Target, a cupin domain protein from Calidithermus roseus: MAKQSGVPSPRASGATLTQVMACRLEPGCNEVMTLTYRYLPDLHREAAVQPDGILSRVLHNEGGVRTVIFAFDAGQELTEHTASRPAIVQILSGTGTLKLGADELEARPGTWVYMPAGLVHAIRAESPLILLLTLLPKE

Starting binder, a nanobody (VHH): EVQLVESGGGLVQAGGSLRLSCVASGIKRMDAEMAWYRQPPGNERDWVATIEDPNTKYADSVKGRFTVSRDNAKNTLYLQMNSLEPEDTATYYCWDADLEIWGQGTLVTVSS

Folding the sequences together gives this model.
Amino acid sequence: MAKQSGVPSPRASGATLTQVMACRLEPGCNEVMTLTYRYLPDLHREAAVQPDGILSRVLHNEGGVRTVIFAFDAGQELTEHTASRPAIVQILSGTGTLKLGADELEARPGTWVYMPAGLVHAIRAESPLILLLTLLPKE
Amino acid sequence: EVQLVESGGGLVQAGGSLRLSCVASGIKRMDAEMAWYRQPPGNERDWVATIEDPNTKYADSVKGRFTVSRDNAKNTLYLQMNSLEPEDTATYYCWDADLEIWGQGTLVTVSS
Repeated sequence: MAKQSGVPSPRASGATLTQVMACRLEPGCNEVMTLTYRYLPDLHREAAVQPDGILSRVLHNEGGVRTVIFAFDAGQELTEHTASRPAIVQILSGTGTLKLGADELEARPGTWVYMPAGLVHAIRAESPLILLLTLLPKE
Repeated sequence: EVQLVESGGGLVQAGGSLRLSCVASGIKRMDAEMAWYRQPPGNERDWVATIEDPNTKYADSVKGRFTVSRDNAKNTLYLQMNSLEPEDTATYYCWDADLEIWGQGTLVTVSS
């Protein structure tokens, strides 16, 4: 069981990376393993809606997990496509429509979606909309 | 609507240089992981270079000759290709890792 030993730096916004050192209790463990975490105190500070566009920003890409935040202006759309990795979409603010396979579903704050790899999906923002995409490891 | 468009390809003599551009439209990409791939005639698409600020990575075959960079203000990814060899002949594609989309490609032909 690892204990956290790092201290997040004080910053107005953005990611803080703190290392946590651990060594598992196994016969022959001779190395100190460095464990790191990512801490973002407020996801809403990581992306801002741009006029007549979509902004995206990578927040994390380690350990086989990739997290991207998207900010859509009203009326903006990512049209139908598939992804090679399973993914989770979470709506942080705003409203819109999610297309998931053949279904059209409401997007609103608190909406959570698991999408298997290969699922056709799309999103259209009806208001300014912020979503978080987490790409999971391939099977 | 969201598109990647490559440009800057053409015919060049061995030993020459080209700079490729990839402009993203319909989306502003901040600190995104993006890459260049190439597909030689009749072959599979091969990885060339990746940028994820501040890090860059290169295939062994292009290290020291190619440089990937970006200009966030212009929403443009670049590939500077120096000391070109006939083996560099390929269609070059821009790839956005987050959207998993490709550009349409720009052809580079290196003659001996």

Residues are numbered sequentially along each chain, not by an antibody scheme. The site spans strand residues I54 to V58, N61, R66, V68 and F70 of the target, plus loop residues A83 and S84. At the start, the binder's CDR1 pairs backbone to backbone with target I54 and S56, while its CDR3 lies against R66, V68, F70 and the loop. All structures and effects on binding are computational predictions, not measurements. Each variant mutates the binder and is compared with the incumbent, the best design so far.

## Variant 1

With G26L and E33S in CDR1 and L99W in CDR3, predicted affinity falls. Originally, G26 grazes target I54, E33 hydrogen-bonds to N61 and forms a salt bridge with R66, and L99 rests on F70. The variant cannot be placed reliably. Lost charge pairing or added bulk could be responsible, but the three mutations cannot be separated.

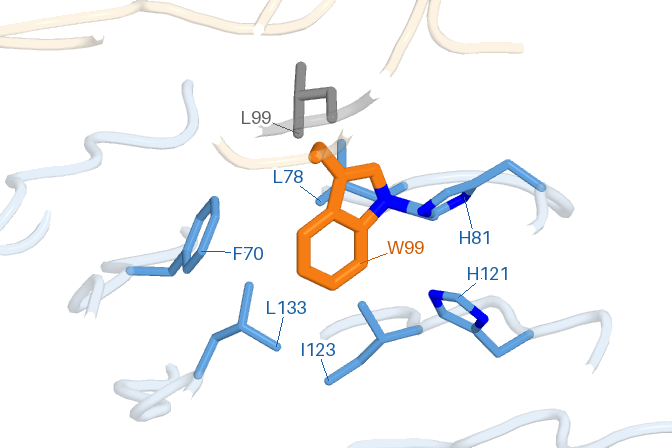
L99W near target F70, L78 and H81, with the old side chain gray, the new one orange and target residues blue. Here and below, any dashes link polar atoms that lie close in one sampled model; the text goes by what most predictions agree on, which may be fewer bonds.

## Variant 2

E100K, in CDR3, ranks lower. E100 lies against target A83 and S84 and hydrogen-bonds to both the backbone and side chain of S84. No dependable pose emerges with lysine, which probably cannot replace the carboxylate as a hydrogen-bond acceptor.

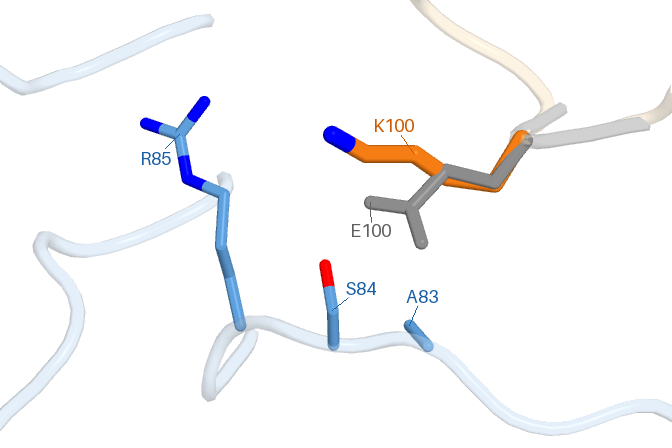
E100K laid onto the earlier design's pose, beside target A83, S84 and R85.

## Variant 3

The CDR1 pair I27Q and K28N lowers predicted affinity. I27 covers target I54 and F70, and K28 makes backbone hydrogen bonds with I54 and S56. The variant's placement is uncertain. A polar amide may suit that hydrophobic patch poorly, although K28N could also contribute.

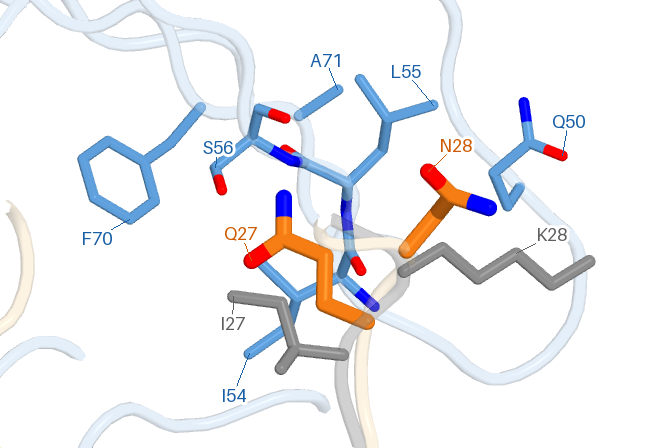
I27Q and K28N laid onto the earlier design's pose, near target I54, S56 and F70.

## Variant 4

R29S with M30Q, both in CDR1, leaves the ranking essentially unchanged. Serine keeps arginine's hydrogen bond to target S56. Glutamine gives up methionine's packing on L55 and R57 but extends the backbone pairing from S56 to V58, and binder V2 gains contact with target L78. These changes may offset one another, and the starting design remains the incumbent.

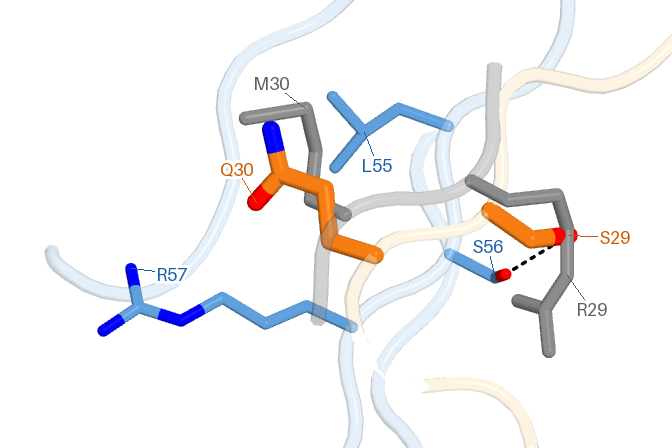
R29S and M30Q beside target L55, S56 and R57.

## Variant 5

Combining A32P in CDR1 with D98Q in CDR3 gives a lower rank. A32 only brushes target V58, whereas D98 contacts V68 and forms a salt bridge with R66. No convincing complex is predicted. Proline may distort CDR1 and glutamine removes a charge, so either could be the cause.

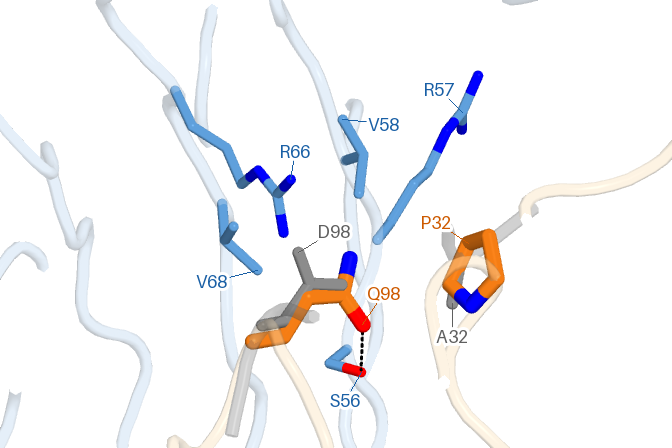
A32P and D98Q near target V58, R66 and V68.

## Variant 6

With M30I and A32H in CDR1, predicted affinity rises, and both are carried forward. Isoleucine retains methionine's packing on target L55 and R57 and adds V58 to its backbone pairing with S56. Where alanine skimmed V58, histidine lies against S56 and hydrogen-bonds to its backbone and side chain. Binder I27 gains contact with S56 and K28 with L55, while R29 loses its bond to S56. The β-branched isoleucine plausibly favors strand pairing while histidine adds polar anchoring, though their shares are unresolved here.

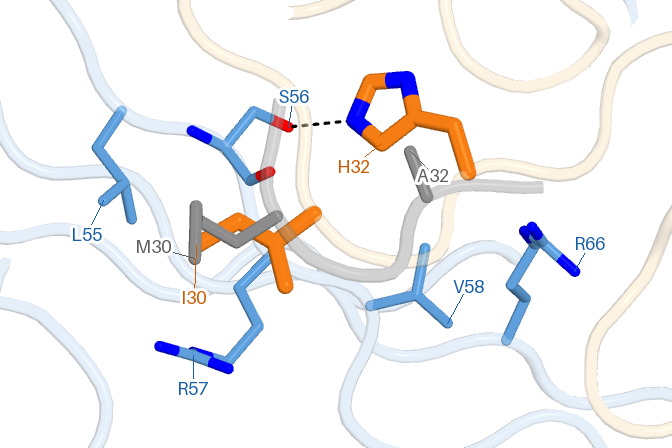
M30I and A32H along target L55, S56, R57 and V58.

## Variant 7

E52L, in CDR2, ranks far lower. In the incumbent, E52 hydrogen-bonds to target N61 and forms a salt bridge with R66; leucine makes no lasting contact. The binder shifts, and although D98 gains packing on V68, the I27 contact with S56 and the I30 and H32 bonds to the target backbone at V58 and S56 are lost. The acid appears to help hold this pose.

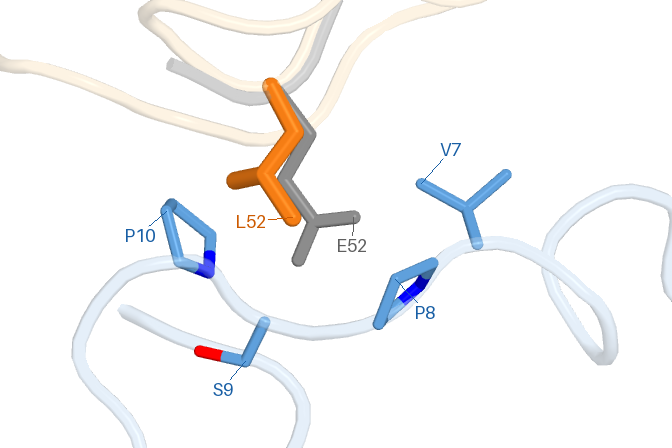
E52L with the old binder laid onto the new pose, near target V7, P8, S9 and P10.

## Variant 8

Predicted affinity falls sharply with D31M in CDR1. D31 makes only marginal contact with target V58 and R66, yet the methionine variant has no reliable pose. The contacts do not explain so large an effect; aspartate may support the loop's shape or complement the nearby arginines.

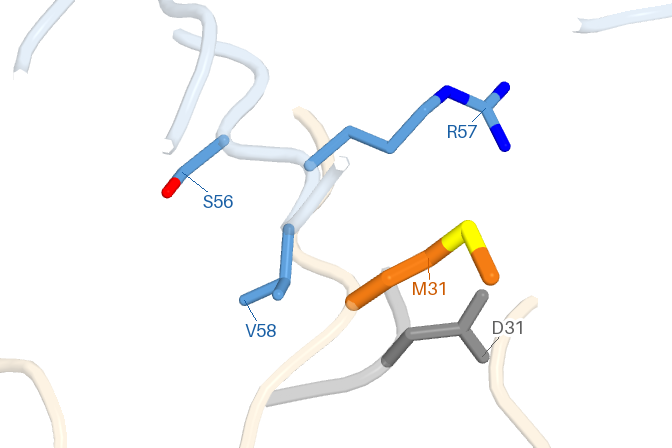
D31M laid onto the earlier design's pose, beside target S56, R57 and V58.

## Variant 9

I30N also brings a large fall in predicted affinity. Asparagine preserves the backbone bonds with target S56 and V58 and the contact with R57, but loses L55, and binder H32 no longer bonds to the S56 backbone. Since glutamine was tolerated here alongside R29S, polarity alone is an incomplete explanation. Asparagine may support the strand shape less well and unsettle H32.

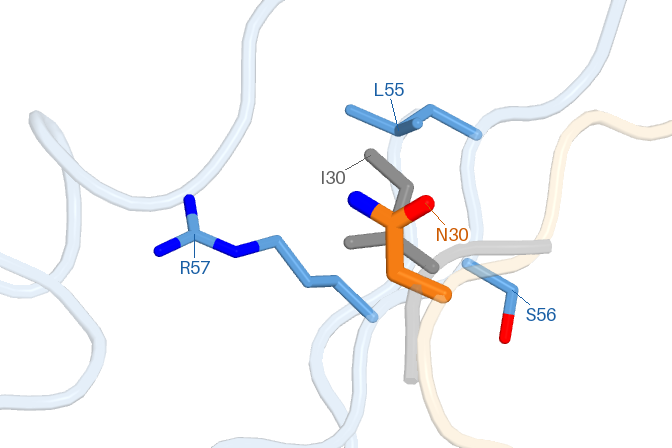
I30N beside target L55, S56 and R57.

## Variant 10

The CDR1 mutation H32N ranks lower. Histidine's packing and hydrogen bonds at target S56 give way to glancing contact with V58 and R66. The pose moves, and binder I27 also loses S56. This supports a contribution from histidine itself, whose ring seems to reach S56 in a way the smaller amide does not.

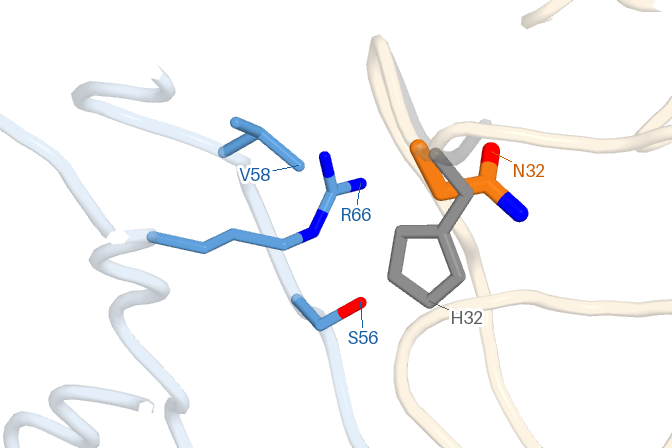
H32N near target S56, V58 and R66.

## Variant 11

With I30Y, predicted affinity falls. Tyrosine keeps the backbone pairing with target S56 and the contact with R57, but not those with V58 and L55. Binder K28 also loses L55, and H32 its bond to the S56 backbone. The ring is probably too bulky for close strand pairing.

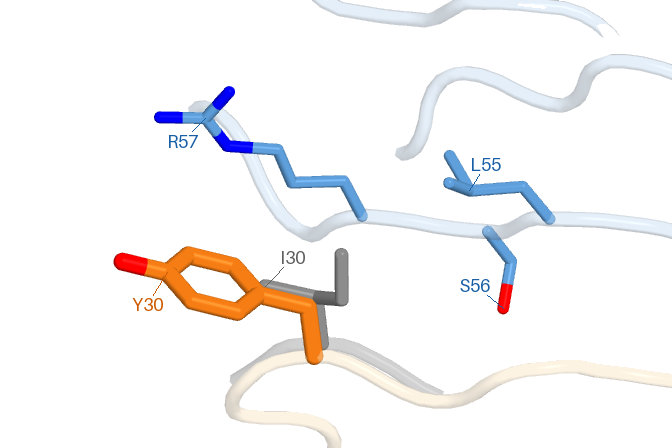
I30Y beside target L55, S56 and R57.

## Variant 12

D98N, in CDR3, ranks below the incumbent. Aspartate lies against target R66 and forms a salt bridge with it, while the neutral asparagine contacts V58 and V68 instead. In this background, the amide's packing apparently fails to make up for the lost charge pair.

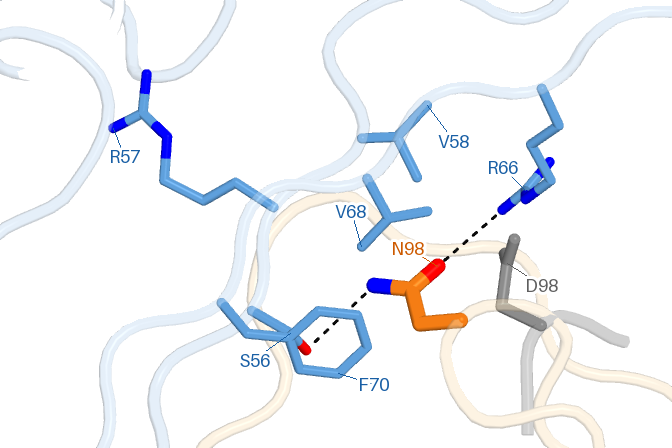
D98N among target V58, R66 and V68.

## Variant 13

L99F, in CDR3, raises predicted affinity and joins the incumbent. Leucine by now has no persistent target contact, whereas phenylalanine reaches I54, S56, F70 and L78, likely filling this largely hydrophobic patch better. The pose shifts: binder V2 packs on I54, G26 pairs with its backbone, and K28 contacts Q50. In exchange, I27 leaves I54 and S56, and K28 loses its backbone pairing with S56.

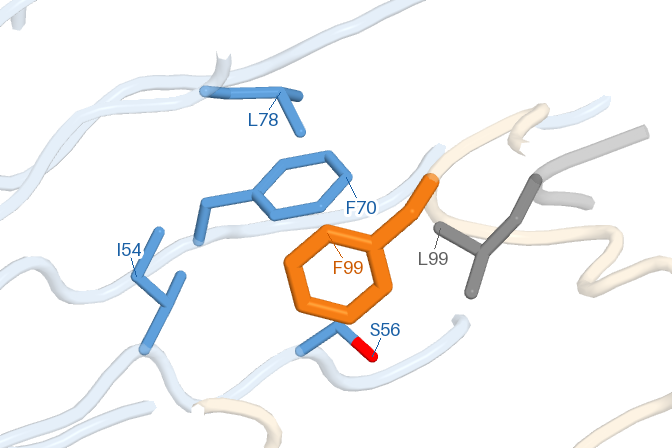
L99F among target I54, S56, F70 and L78.

## Variant 14

Together, R29M in CDR1, E52D in CDR2 and D98I in CDR3 rank higher, and all are kept. R29 rested on target L55, while methionine only grazes S56. E52 had become peripheral to N61 and R66, and the shorter aspartate hydrogen-bonds to N61. D98 contacted S56 and V68, with a hydrogen bond to S56 and a salt bridge to R66; isoleucine instead packs on V58, R66 and V68.

The binder moves again, returning I27 to I54, S56 and F70 as V2 and G26 release their contacts. No single mutation can be credited, but the salt bridge at position 98 is evidently dispensable in this combination.

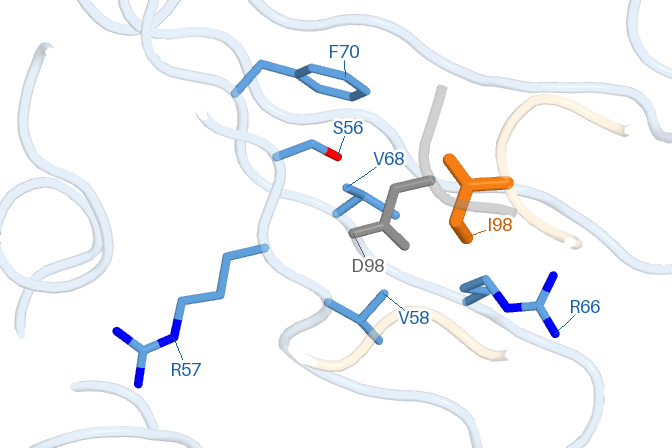
D98I near target V58, R66 and V68.

## Variant 15

N55S, in the binder's CDR2, leaves predicted affinity about level. Neither asparagine nor serine engages the target consistently, which fits a position outside the interface. The incumbent keeps N55.

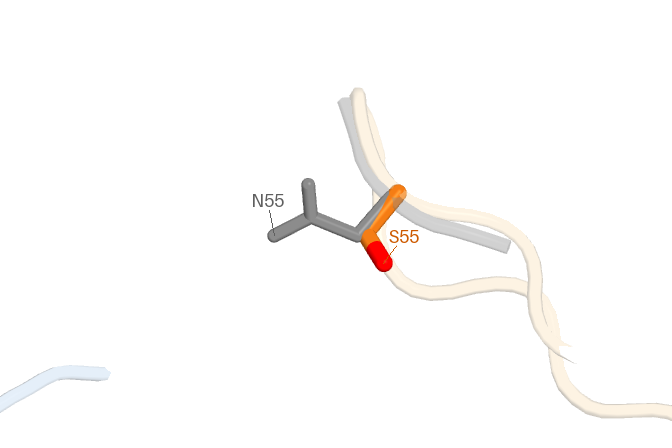
N55S, with no target residue close enough to be drawn.

## Variant 16

With I98T in CDR3, predicted affinity rises, and the mutation is retained. Isoleucine's packing on target V58, R66 and V68 becomes light contact with these residues and L135, while the backbone of binder A97 gains a hydrogen bond to R66. Threonine is also β-branched, but smaller and more polar, and may leave room for that bond.

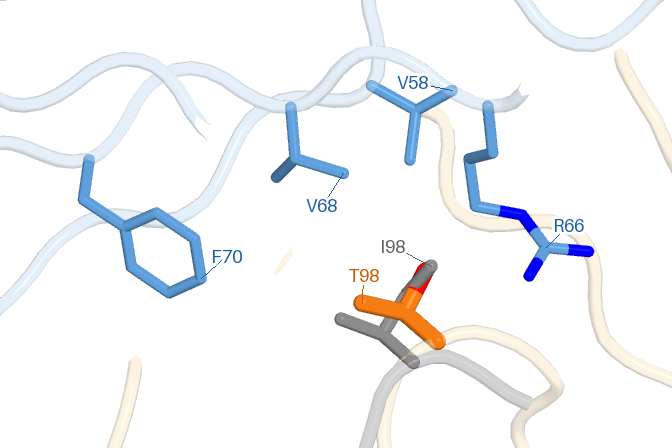
I98T near target V58, R66 and V68.

## Overall result

The best design is variant 16, which carries R29M, M30I, A32H, E52D, D98T and L99F. It ranks far above the start and has a confidently predicted interface.

Final sequence: EVQLVESGGGLVQAGGSLRLSCVASGIKMIDHEMAWYRQPPGNERDWVATIDDPNTKYADSVKGRFTVSRDNAKNTLYLQMNSLEPEDTATYYCWDATFEIWGQGTLVTVSS

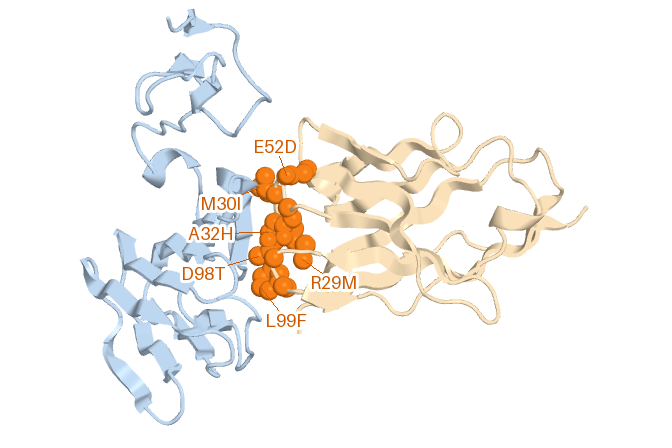
The whole final complex, with the target pale blue, the binder pale orange and side chains that differ from the start as orange spheres.

## What the target favors

The predictions favor a CDR1 that pairs with the target's I54 to V58 strand through the backbone of binder positions 28 and 30. Isoleucine at 30 covers L55 and R57, and histidine at 32 hydrogen-bonds to S56. The hydrophobic patch around target F70 suits isoleucine at 27 and phenylalanine at 99.

Acidic side chains are favored at the polar contacts. In the final model, binder D31 pairs with target R57, E33 with N61 and R66, D52 with N61, and E100 with S84, although E33 is never tested alone. At 98, threonine outranks isoleucine, and the neighboring backbone bonds to R66 without a charge at this position.

In the backgrounds tested, the predictions argue against asparagine or tyrosine at 30, asparagine at 32 or 98, hydrophobic replacements for the acids at 31 and 52, and charge reversal at 100.